# Swapping side chains on a nanobody against a DUF5659 protein

The target is a bacterial DUF5659 domain-containing protein, or possibly one domain of it.

Target sequence: MKNLPDQPETFSTADLGIAVFLITLGHELVRTNVIDQRRLVFHFRRKDNTDSLISKYLTGDAKAPAKKLFENYRSLRALAFAGTNNLK

Starting nanobody, numbered sequentially along the chain: QVQLQESGGGLVQAGGSLRLSCAASGNPSSYYFLGWYRQAPGKEREFVAAISRSGTPNYADSVKGRFTISRDNAKNTVYLQMNSLKPEDTAVYYCASILFGYWGQGTQVTVSS

Predicted starting complex, target first:
């Protein structure tokens, strides 16, 4: 098993809420792939502030533009459904 | 895929301490952020603490100053040191691969007054 570097070039998550938050705050989505034949993973280009933004999200202190957040949620939810529902 | 195995729960008197451990295995990208949530009977699961692979910890306000999260990257293990325990800390504690939504089986912590 390879050890990951402390701050890898990409930041990856299967959590739709985190992915929506990162896109809304300007992170670049560089690719997606499916794991466990049912879940979409979102891969973002890491920024210097990625860890701090995730920390604020987890503690409930994160802020984001509300309209953009909902728009991105709809887009990514649709992408996640399309990416996983066609695997069978 | 990530497997998460908690240990260290139990019964303890108020004011006492416990140390939880969680060993993570599987794809290393899946445990960049590891942490703990807890769920008391009749309540929603709530965030307790998280730590990134770089070692930066984060805590819910309710546990700041009493709980300390740490990790050993060589063992892929995260620890939660719980001090000054209160009856309201009673819950099932779950280890989590936060970015990927994987959860352990949970370990019961019971704090008696």
């Amino acid at each position: 098993m390879k050890n990951l570097p402390d701050q890898p070039e990409t930041f990856s998550t299967a959590d739709l809420g985190i992915a929506v938050f990162l896109i809304t705050l300007g992170h670049e989505l560089v690719r997606t792939n499916v794991i466990d034949q049912r879940r979409l993973v979102f891969h973002f280009r890491r920024k210097d502030n990625t860890d701090s933004l995730i920390s604020k999200y987890l503690t409930g202190d994160a802020k984001a533009p509300a309209k953009k957040l909902f728009e991105n949620y709809r887009s990514l939810r649709a992408l996640a459904f399309a990416g996983t529902n066609n695997l069978k | 895929q990530v497997q998460l195995q908690e240990s260290g729960g139990g019964l303890v008197q108020a004011g006492g301490s416990l140390r939880l451990s969680c060993a993570a295995s599987g794809n290393p990208s899946s445990y960049y952020f590891l942490g703990w949530y807890r769920q008391a009977p009749g309540k929603e699961r709530e965030f307790v603490a998280a730590i990134s692979r770089s070692g930066t910890p984060n805590y819910a306000d309710s546990v700041k100053g009493r709980f300390t999260i740490s990790r050993d990257n060589a063992k892929n293990t995260v620890y939660l040191q719980m001090n000054s325990l209160k009856p309201e800390d009673t819950a099932v504690y779950y280890c989590a691969s936060i970015l990927f939504g994987y959860w352990g089986q949970g370990t019961q912590v019971t704090v008696s007054s």

All structures and binding outcomes here are computed predictions, with no experiments behind them.

## Design 1: Leu99 and Phe100

The binder's CDR3 took tyrosine in place of Leu99 and tryptophan in place of Phe100. The leucine had rested against target Phe11, Thr13 and Ile18, and the phenylalanine against target Ser12 through Ala14 and Val41.

With these swaps, the binder was expected to bind far less tightly than its parent, the starting design. No reliable binding geometry emerged, perhaps because the larger rings crowded the site.

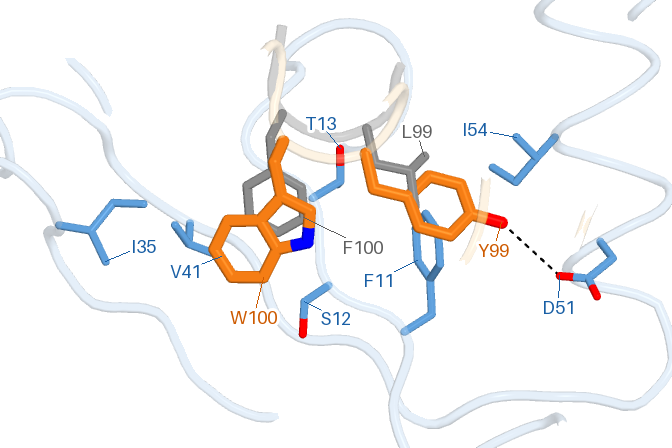
Tyr99 and Trp100 near target Phe11, Thr13 and Val41, with old side chains gray, new ones orange and target residues blue. Each close-up shows one of several predicted models, with close polar atoms joined by dashes; a bond that most other predictions lack is treated as absent in the text.

## Design 2: Ser52 and Phe100

Tryptophan in place of Phe100 returned, now with arginine in place of CDR2's Ser52, which had only grazed target Asp51.

The pair was predicted to be neutral for binding. Arg52 formed a salt bridge with target Asp51, but binder Tyr32 and Phe33 lost contact with that residue, possibly cancelling the gain. Trp100 fitted against target Ile35 and Val41, making Tyr99 the likelier problem in design 1.

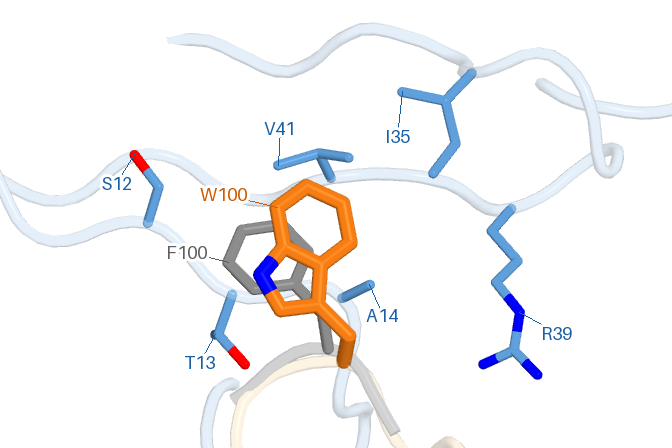
Tryptophan in place of Phe100, beside target Ile35, Arg39 and Val41.

## Design 3: Phe33 and Asn58

Next came tryptophan in place of Phe33 in CDR1 and serine in place of Asn58 in CDR2. The phenylalanine had touched target Phe11, Asp51 and Ile54, while the asparagine had hydrogen-bonded to target Ser55.

Predicted affinity rose sharply, and this became the parent. Trp33 extended to target Ser55 and Leu58 and hydrogen-bonded to Asp51, which phenylalanine's side chain cannot do. Ser58 bonded to the backbone of target Ser55, as did binder Pro57. A closer fit along this helix probably helped, though neither swap was tested alone.

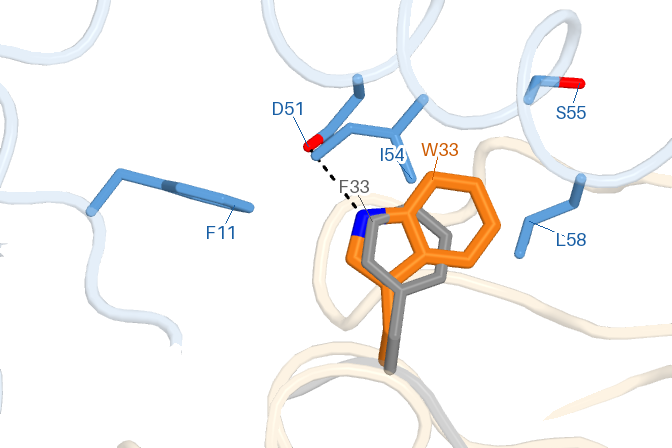
Tryptophan in place of Phe33, with target Phe11, Asp51, Ile54, Ser55 and Leu58.

## Design 4: Gly101

CDR3 received tyrosine in place of Gly101, which had brushed target Arg39.

Afterward, the modelled binder held the target more loosely than the parent did. Tyr101 hydrogen-bonded to target Asp15, but binder Leu99 lost target Ile18 and binder Tyr32 lost target Phe11. The added bulk may have unseated its neighbors.

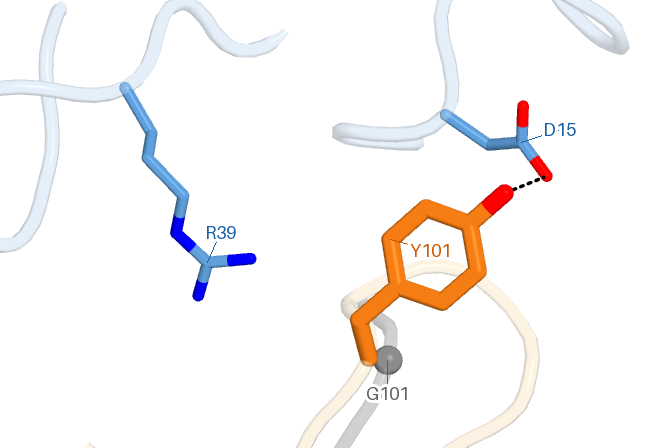
Tyrosine in place of Gly101, near target Asp15 and Arg39.

## Design 5: Ala50 and Thr56

CDR2 took histidine in place of Ala50, which had skimmed target Leu58, and tyrosine in place of Thr56, which had leaned on target Asp51.

The binder was expected to bind much less tightly, and the complex could not be modelled with confidence. There may have been too little room for rings against the helix.

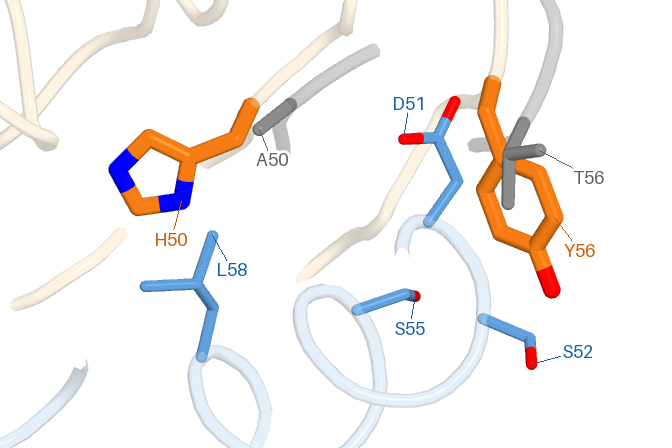
His50 and Tyr56 near target Asp51, Ser52, Ser55 and Leu58.

## Design 6: Tyr32 and Phe100

This binder had asparagine in place of both Tyr32 and Phe100. The tyrosine had touched target Phe11 and hydrogen-bonded to Arg46 and Asp51. The phenylalanine had covered the target patch around Ile35 and Val41.

The swaps were predicted to be highly unfavorable. Asn32 made no lasting contact, and Asn100 kept only a backbone hydrogen bond to target Arg39. Small polar side chains probably left greasy surface uncovered.

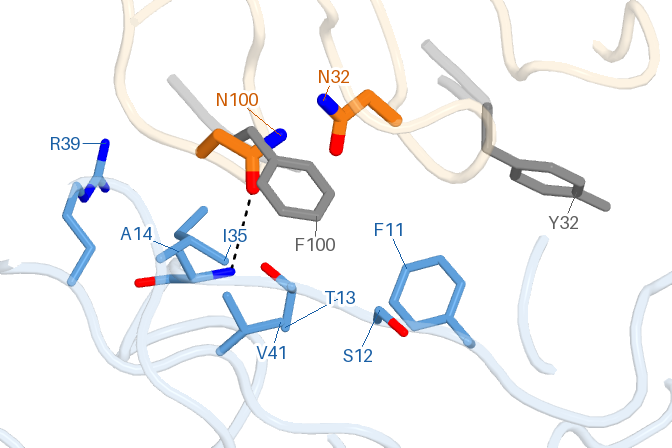
Asn32 and Asn100 with target Phe11, Ile35, Arg39 and Val41.

## Design 7: Ser52 and Phe100

Here the binder had glycine in place of Ser52, which in this parent hydrogen-bonded to target Asp51, and leucine in place of Phe100 on the Ile35 and Val41 patch.

Predicted affinity fell steeply. Gly52 lost touch with the target, and Leu100 packed only against target Thr13. Leucine is hydrophobic too, but apparently lacked the ring's reach.

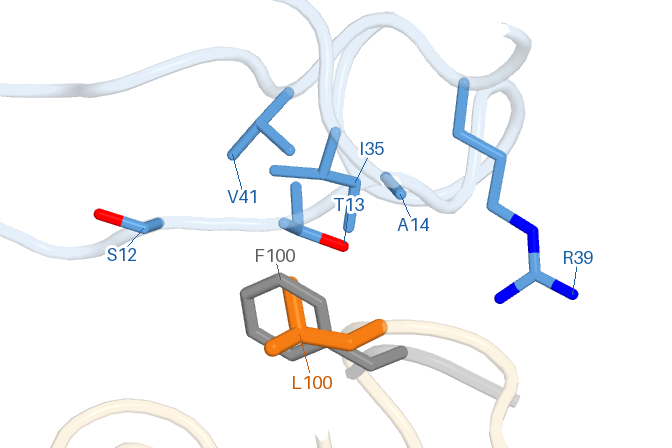
Leucine in place of Phe100, near target Thr13, Ile35 and Val41.

## Design 8: Tyr32 and Ser54

The binder swaps were phenylalanine in place of Tyr32 and threonine in place of Ser54. Both old residues had hydrogen-bonded to target Asp51, and the tyrosine to Arg46 as well.

The modelled binder held on about as tightly as the parent. Phe32 gave up those bonds but lay against target Pro8 and Arg46, while Thr54 kept its bond and touched target Gln7. The tyrosine's hydroxyl seemed dispensable in this pairing.

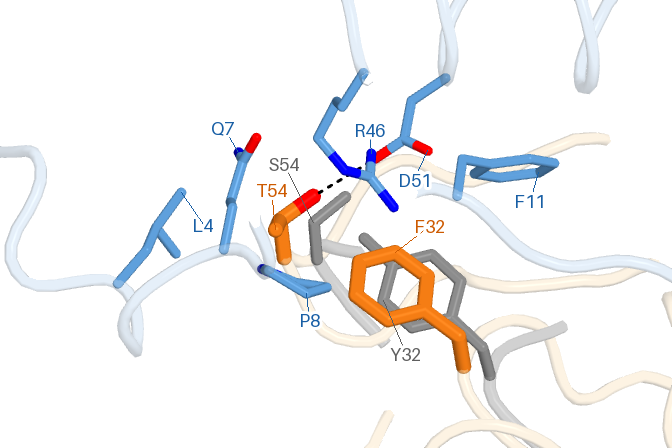
Phe32 and Thr54 with target Gln7, Pro8, Arg46 and Asp51.

## Design 9: Ser52

Glycine in place of binder Ser52 was now tried alone, removing the hydroxyl that had bonded to target Asp51.

The binder was expected to bind less tightly. Gly52 made no lasting contact, and binder Trp33 and Leu99 lost target Phe11 and Ile18, respectively. Having no side chain here may have loosened CDR2. The drop was smaller than in design 7, suggesting that Leu100 had carried its own cost.

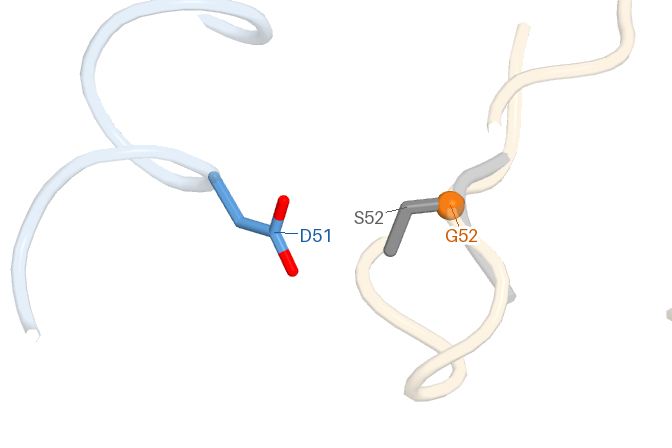
Glycine in place of Ser52, beside target Asp51.

## Design 10: Thr56

Serine in place of binder Thr56 trimmed a methyl group from a residue that had rested on target Asp51.

This was computed to be unfavorable for binding. Ser56 drifted out of contact, and binder Pro57 lost its backbone bond to target Ser55. Threonine's branched shape probably helped seat the loop.

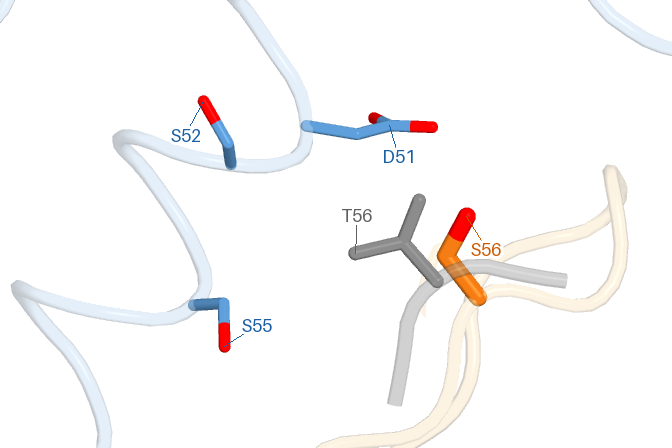
Serine in place of Thr56, near target Asp51, Ser52 and Ser55.

## Design 11: Ser52 and Gly101

The binder took tyrosine in place of Ser52, beside target Asp51, and glutamine in place of Gly101, near target Arg39.

Predicted affinity dropped far below the parent's. Tyr52 hydrogen-bonded to target Asp6 and Arg46, and Gln101 to target Asp15, but binder Tyr32 lost its bonds to Arg46 and Asp51 and its contact with Phe11. The longer side chains seemed to gain contacts at the expense of the existing fit.

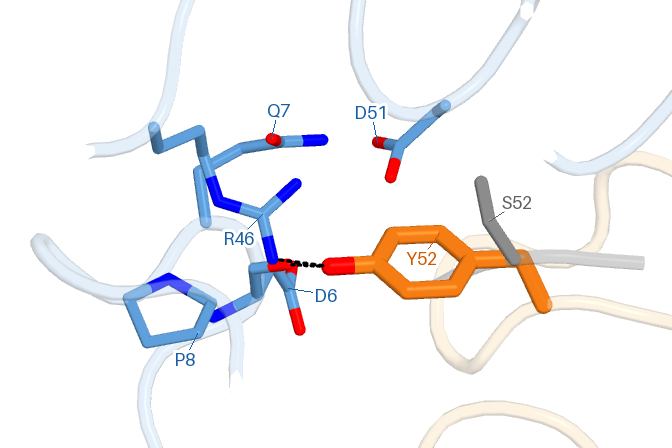
Tyrosine in place of Ser52, with target Asp6, Arg46 and Asp51.

## Design 12: Thr56 and Phe100

Lysine in place of binder Thr56, which had touched target Asp51, came with asparagine in place of Phe100, which had covered target Ile35 and Val41.

The binder's predicted grip was far looser than the parent's, and its placement was uncertain. Losing the ring probably hurt, leaving lysine's share unclear.

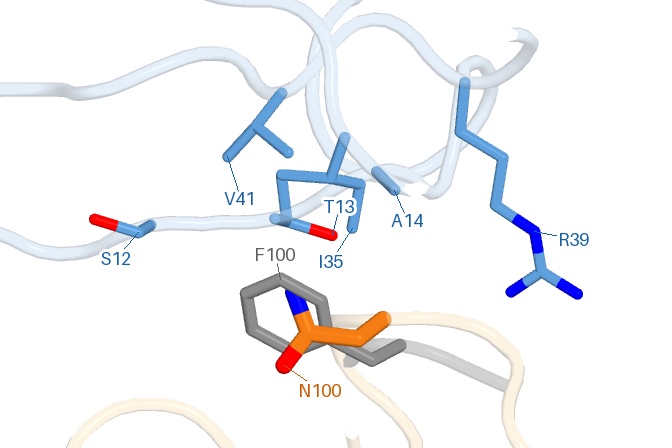
Asparagine in place of Phe100, near target Ile35, Arg39 and Val41.

## Design 13: Pro57 and Leu99

This binder had alanine in place of Pro57, whose backbone had bonded to target Ser55, and isoleucine in place of Leu99, which had sat against target Phe11, Thr13 and Ile18.

It was expected to bind far less tightly. Ile99 kept all of leucine's contacts, whereas Ala57 lost the bond. Proline's stiffness may have mattered, though isoleucine's different branching could also have contributed.

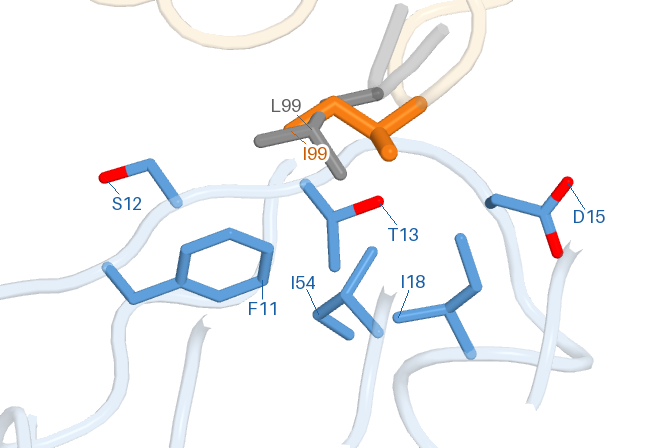
Isoleucine in place of Leu99, with target Phe11, Thr13 and Ile18.

## Design 14: Tyr59

CDR2 received glutamine in place of Tyr59, which had made only glancing contact with target Thr59.

The swap was predicted to be favorable for binding, and this became the parent. Gln59 was just as peripheral, so the contacts did not explain the gain.

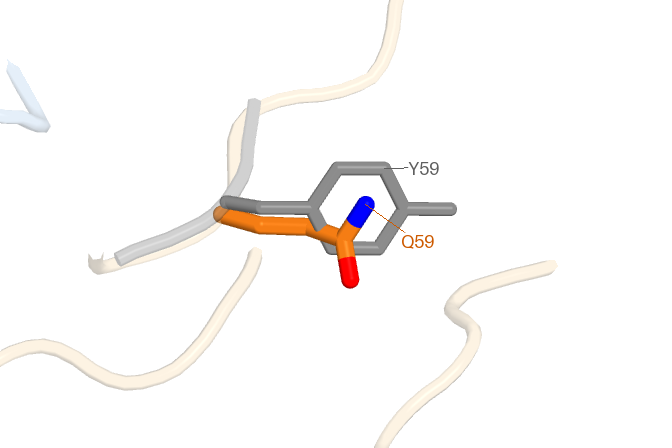
Glutamine in place of Tyr59, with no target residue close enough to draw.

## Design 15: Tyr32 and Ser54

The binder took glutamate in place of Tyr32, which had bonded to target Arg46 and Asp51, and asparagine in place of Ser54, which had also bonded to Asp51.

Predicted affinity stayed about level. Asn54 kept its bond. Glu32 formed a salt bridge with target Arg46 but sat near the negative Asp51, so attraction and repulsion may have balanced.

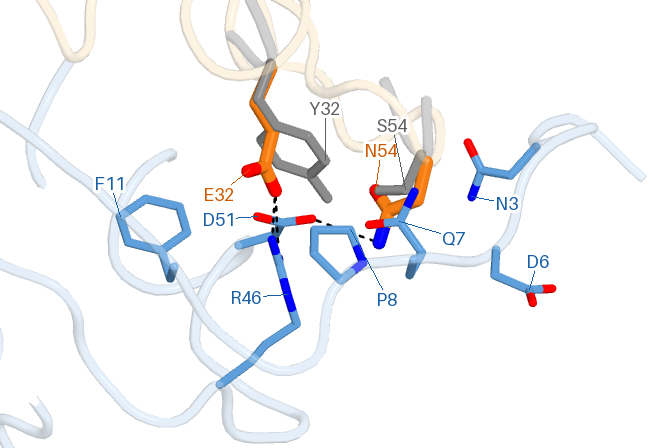
Glu32 and Asn54 with target Phe11, Arg46 and Asp51.

## Design 16: Ser58 and Gly101

Glycine in place of binder Ser58, which had touched target Ser55 and Leu58, was paired with serine in place of Gly101, near target Arg39.

The modelled binder held on about as firmly as the parent. Both new residues only brushed the target, while binder Tyr102 gained a bond to target Arg39. Ser58's contacts seemed expendable here, hinting that Trp33 had mattered more in design 3.

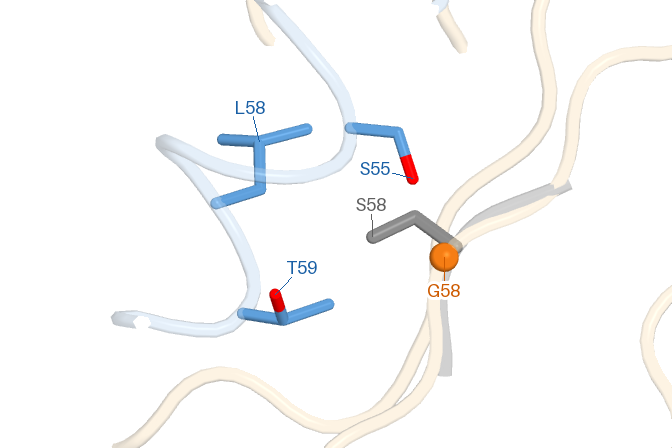
Glycine in place of Ser58, near target Ser55, Leu58 and Thr59.

## Design 17: Ser29 and Ser52

The binder received glutamate in place of CDR1's Ser29, which had no lasting target contact, and alanine in place of Ser52, which had bonded to target Asp51.

It was expected to bind more tightly and became the parent. Glu29 only grazed target Ser12 and His43, and Ala52 grazed Asp51. Binder Trp33 regained its bond to target Asp51, and Tyr102 bonded to target Arg39. The benefit may have been indirect, and neither swap could be credited alone.

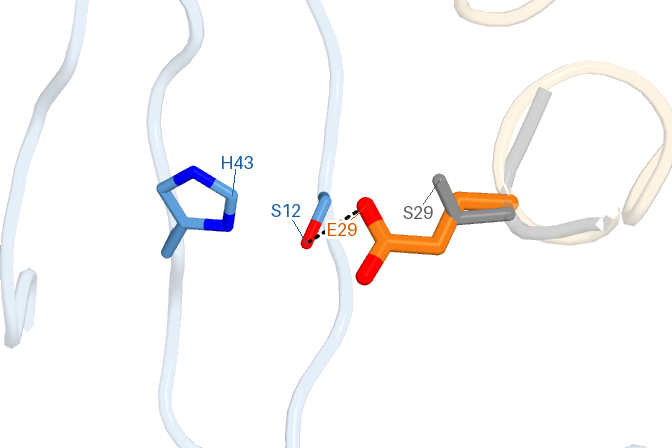
Glutamate in place of Ser29, near target Ser12 and His43.

## Design 18: Arg53 and Ser58

CDR2 took leucine in place of Arg53, which had lain against target Leu4 and Asp6, and proline in place of Ser58, which had bonded to the backbone of target Ser55.

The pair was predicted to be unfavorable. Leu53 lost contact, and Pro58 touched target Ser55 without the bond. Losing a long, positive side chain near Asp6 may have hurt, as may proline's constraint on the backbone.

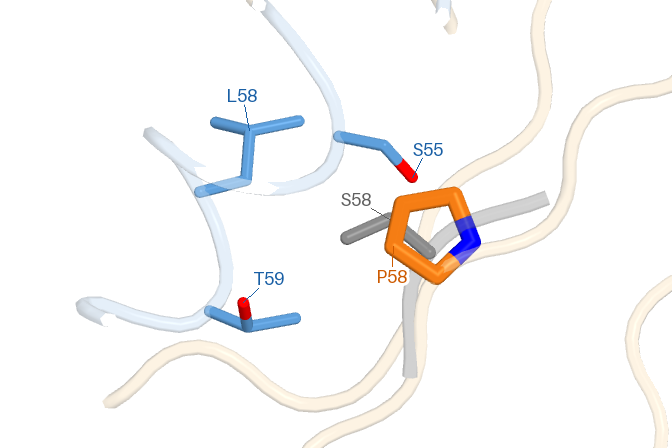
Proline in place of Ser58, near target Ser55, Leu58 and Thr59.

## Design 19: Pro28 and Ser58

The binder had isoleucine in place of CDR1's Pro28, which had touched target Leu4, and asparagine in place of Ser58, beside target Ser55 and Leu58.

Predicted affinity fell sharply. Ile28 left the target. Asn58 bonded to target Ser55, but binder Pro57 no longer did. CDR1 may have needed its proline, or the larger asparagine may have displaced CDR2.

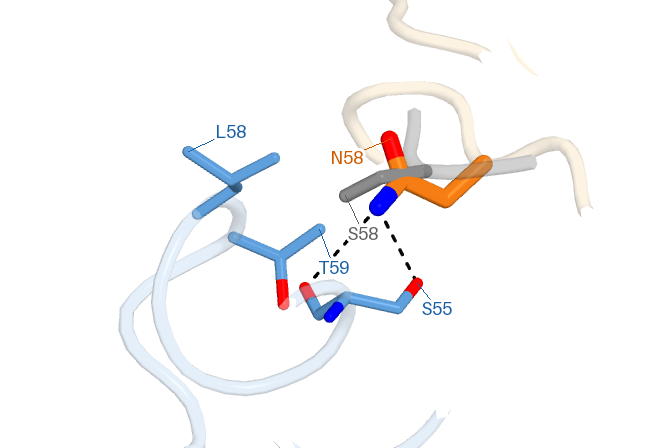
Asparagine in place of Ser58, near target Ser55, Leu58 and Thr59.

## What the predictions favor

Design 17 was the best overall, with a confidently modelled interface and much stronger predicted binding than the start. It carried forward Glu29, Trp33, Ala52, Ser58 and Gln59.

Final sequence: QVQLQESGGGLVQAGGSLRLSCAASGNPESYYWLGWYRQAPGKEREFVAAIARSGTPSQADSVKGRFTISRDNAKNTVYLQMNSLKPEDTAVYYCASILFGYWGQGTQVTVSS

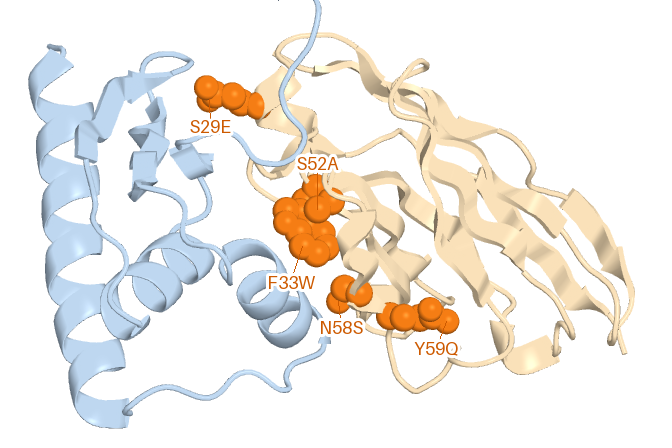
The final complex, with the target pale blue, the binder pale orange and side chains changed from the start as orange spheres.

The predictions favor hydrophobic anchors on the binder: tryptophan at 33 spanning target Phe11 and the helix from Asp51 to Leu58, leucine at 99 against target Phe11 and Thr13, and an aromatic ring at 100 over target Ile35 and Val41. The backbone at 99 and 100 also supplies hydrogen bonds, while binder Phe47 and Ile98 cover target Leu58.

Along the helix, they favor a compact CDR2, with alanine or serine at 52, threonine at 56, proline at 57 and a small residue at 58. Binder position 32 works best with a side chain that reaches target Arg46, and 54 with one that can bond to target Asp51. Glutamine is preferred to tyrosine at 59, for unclear reasons.

The predictions argue against glycine at 52, serine at 56 and bulk at 101. On evidence from paired swaps only, they also discourage rings at 50, 56 or 99, a nonaromatic residue at 100, and removing Pro28, Arg53 or Pro57.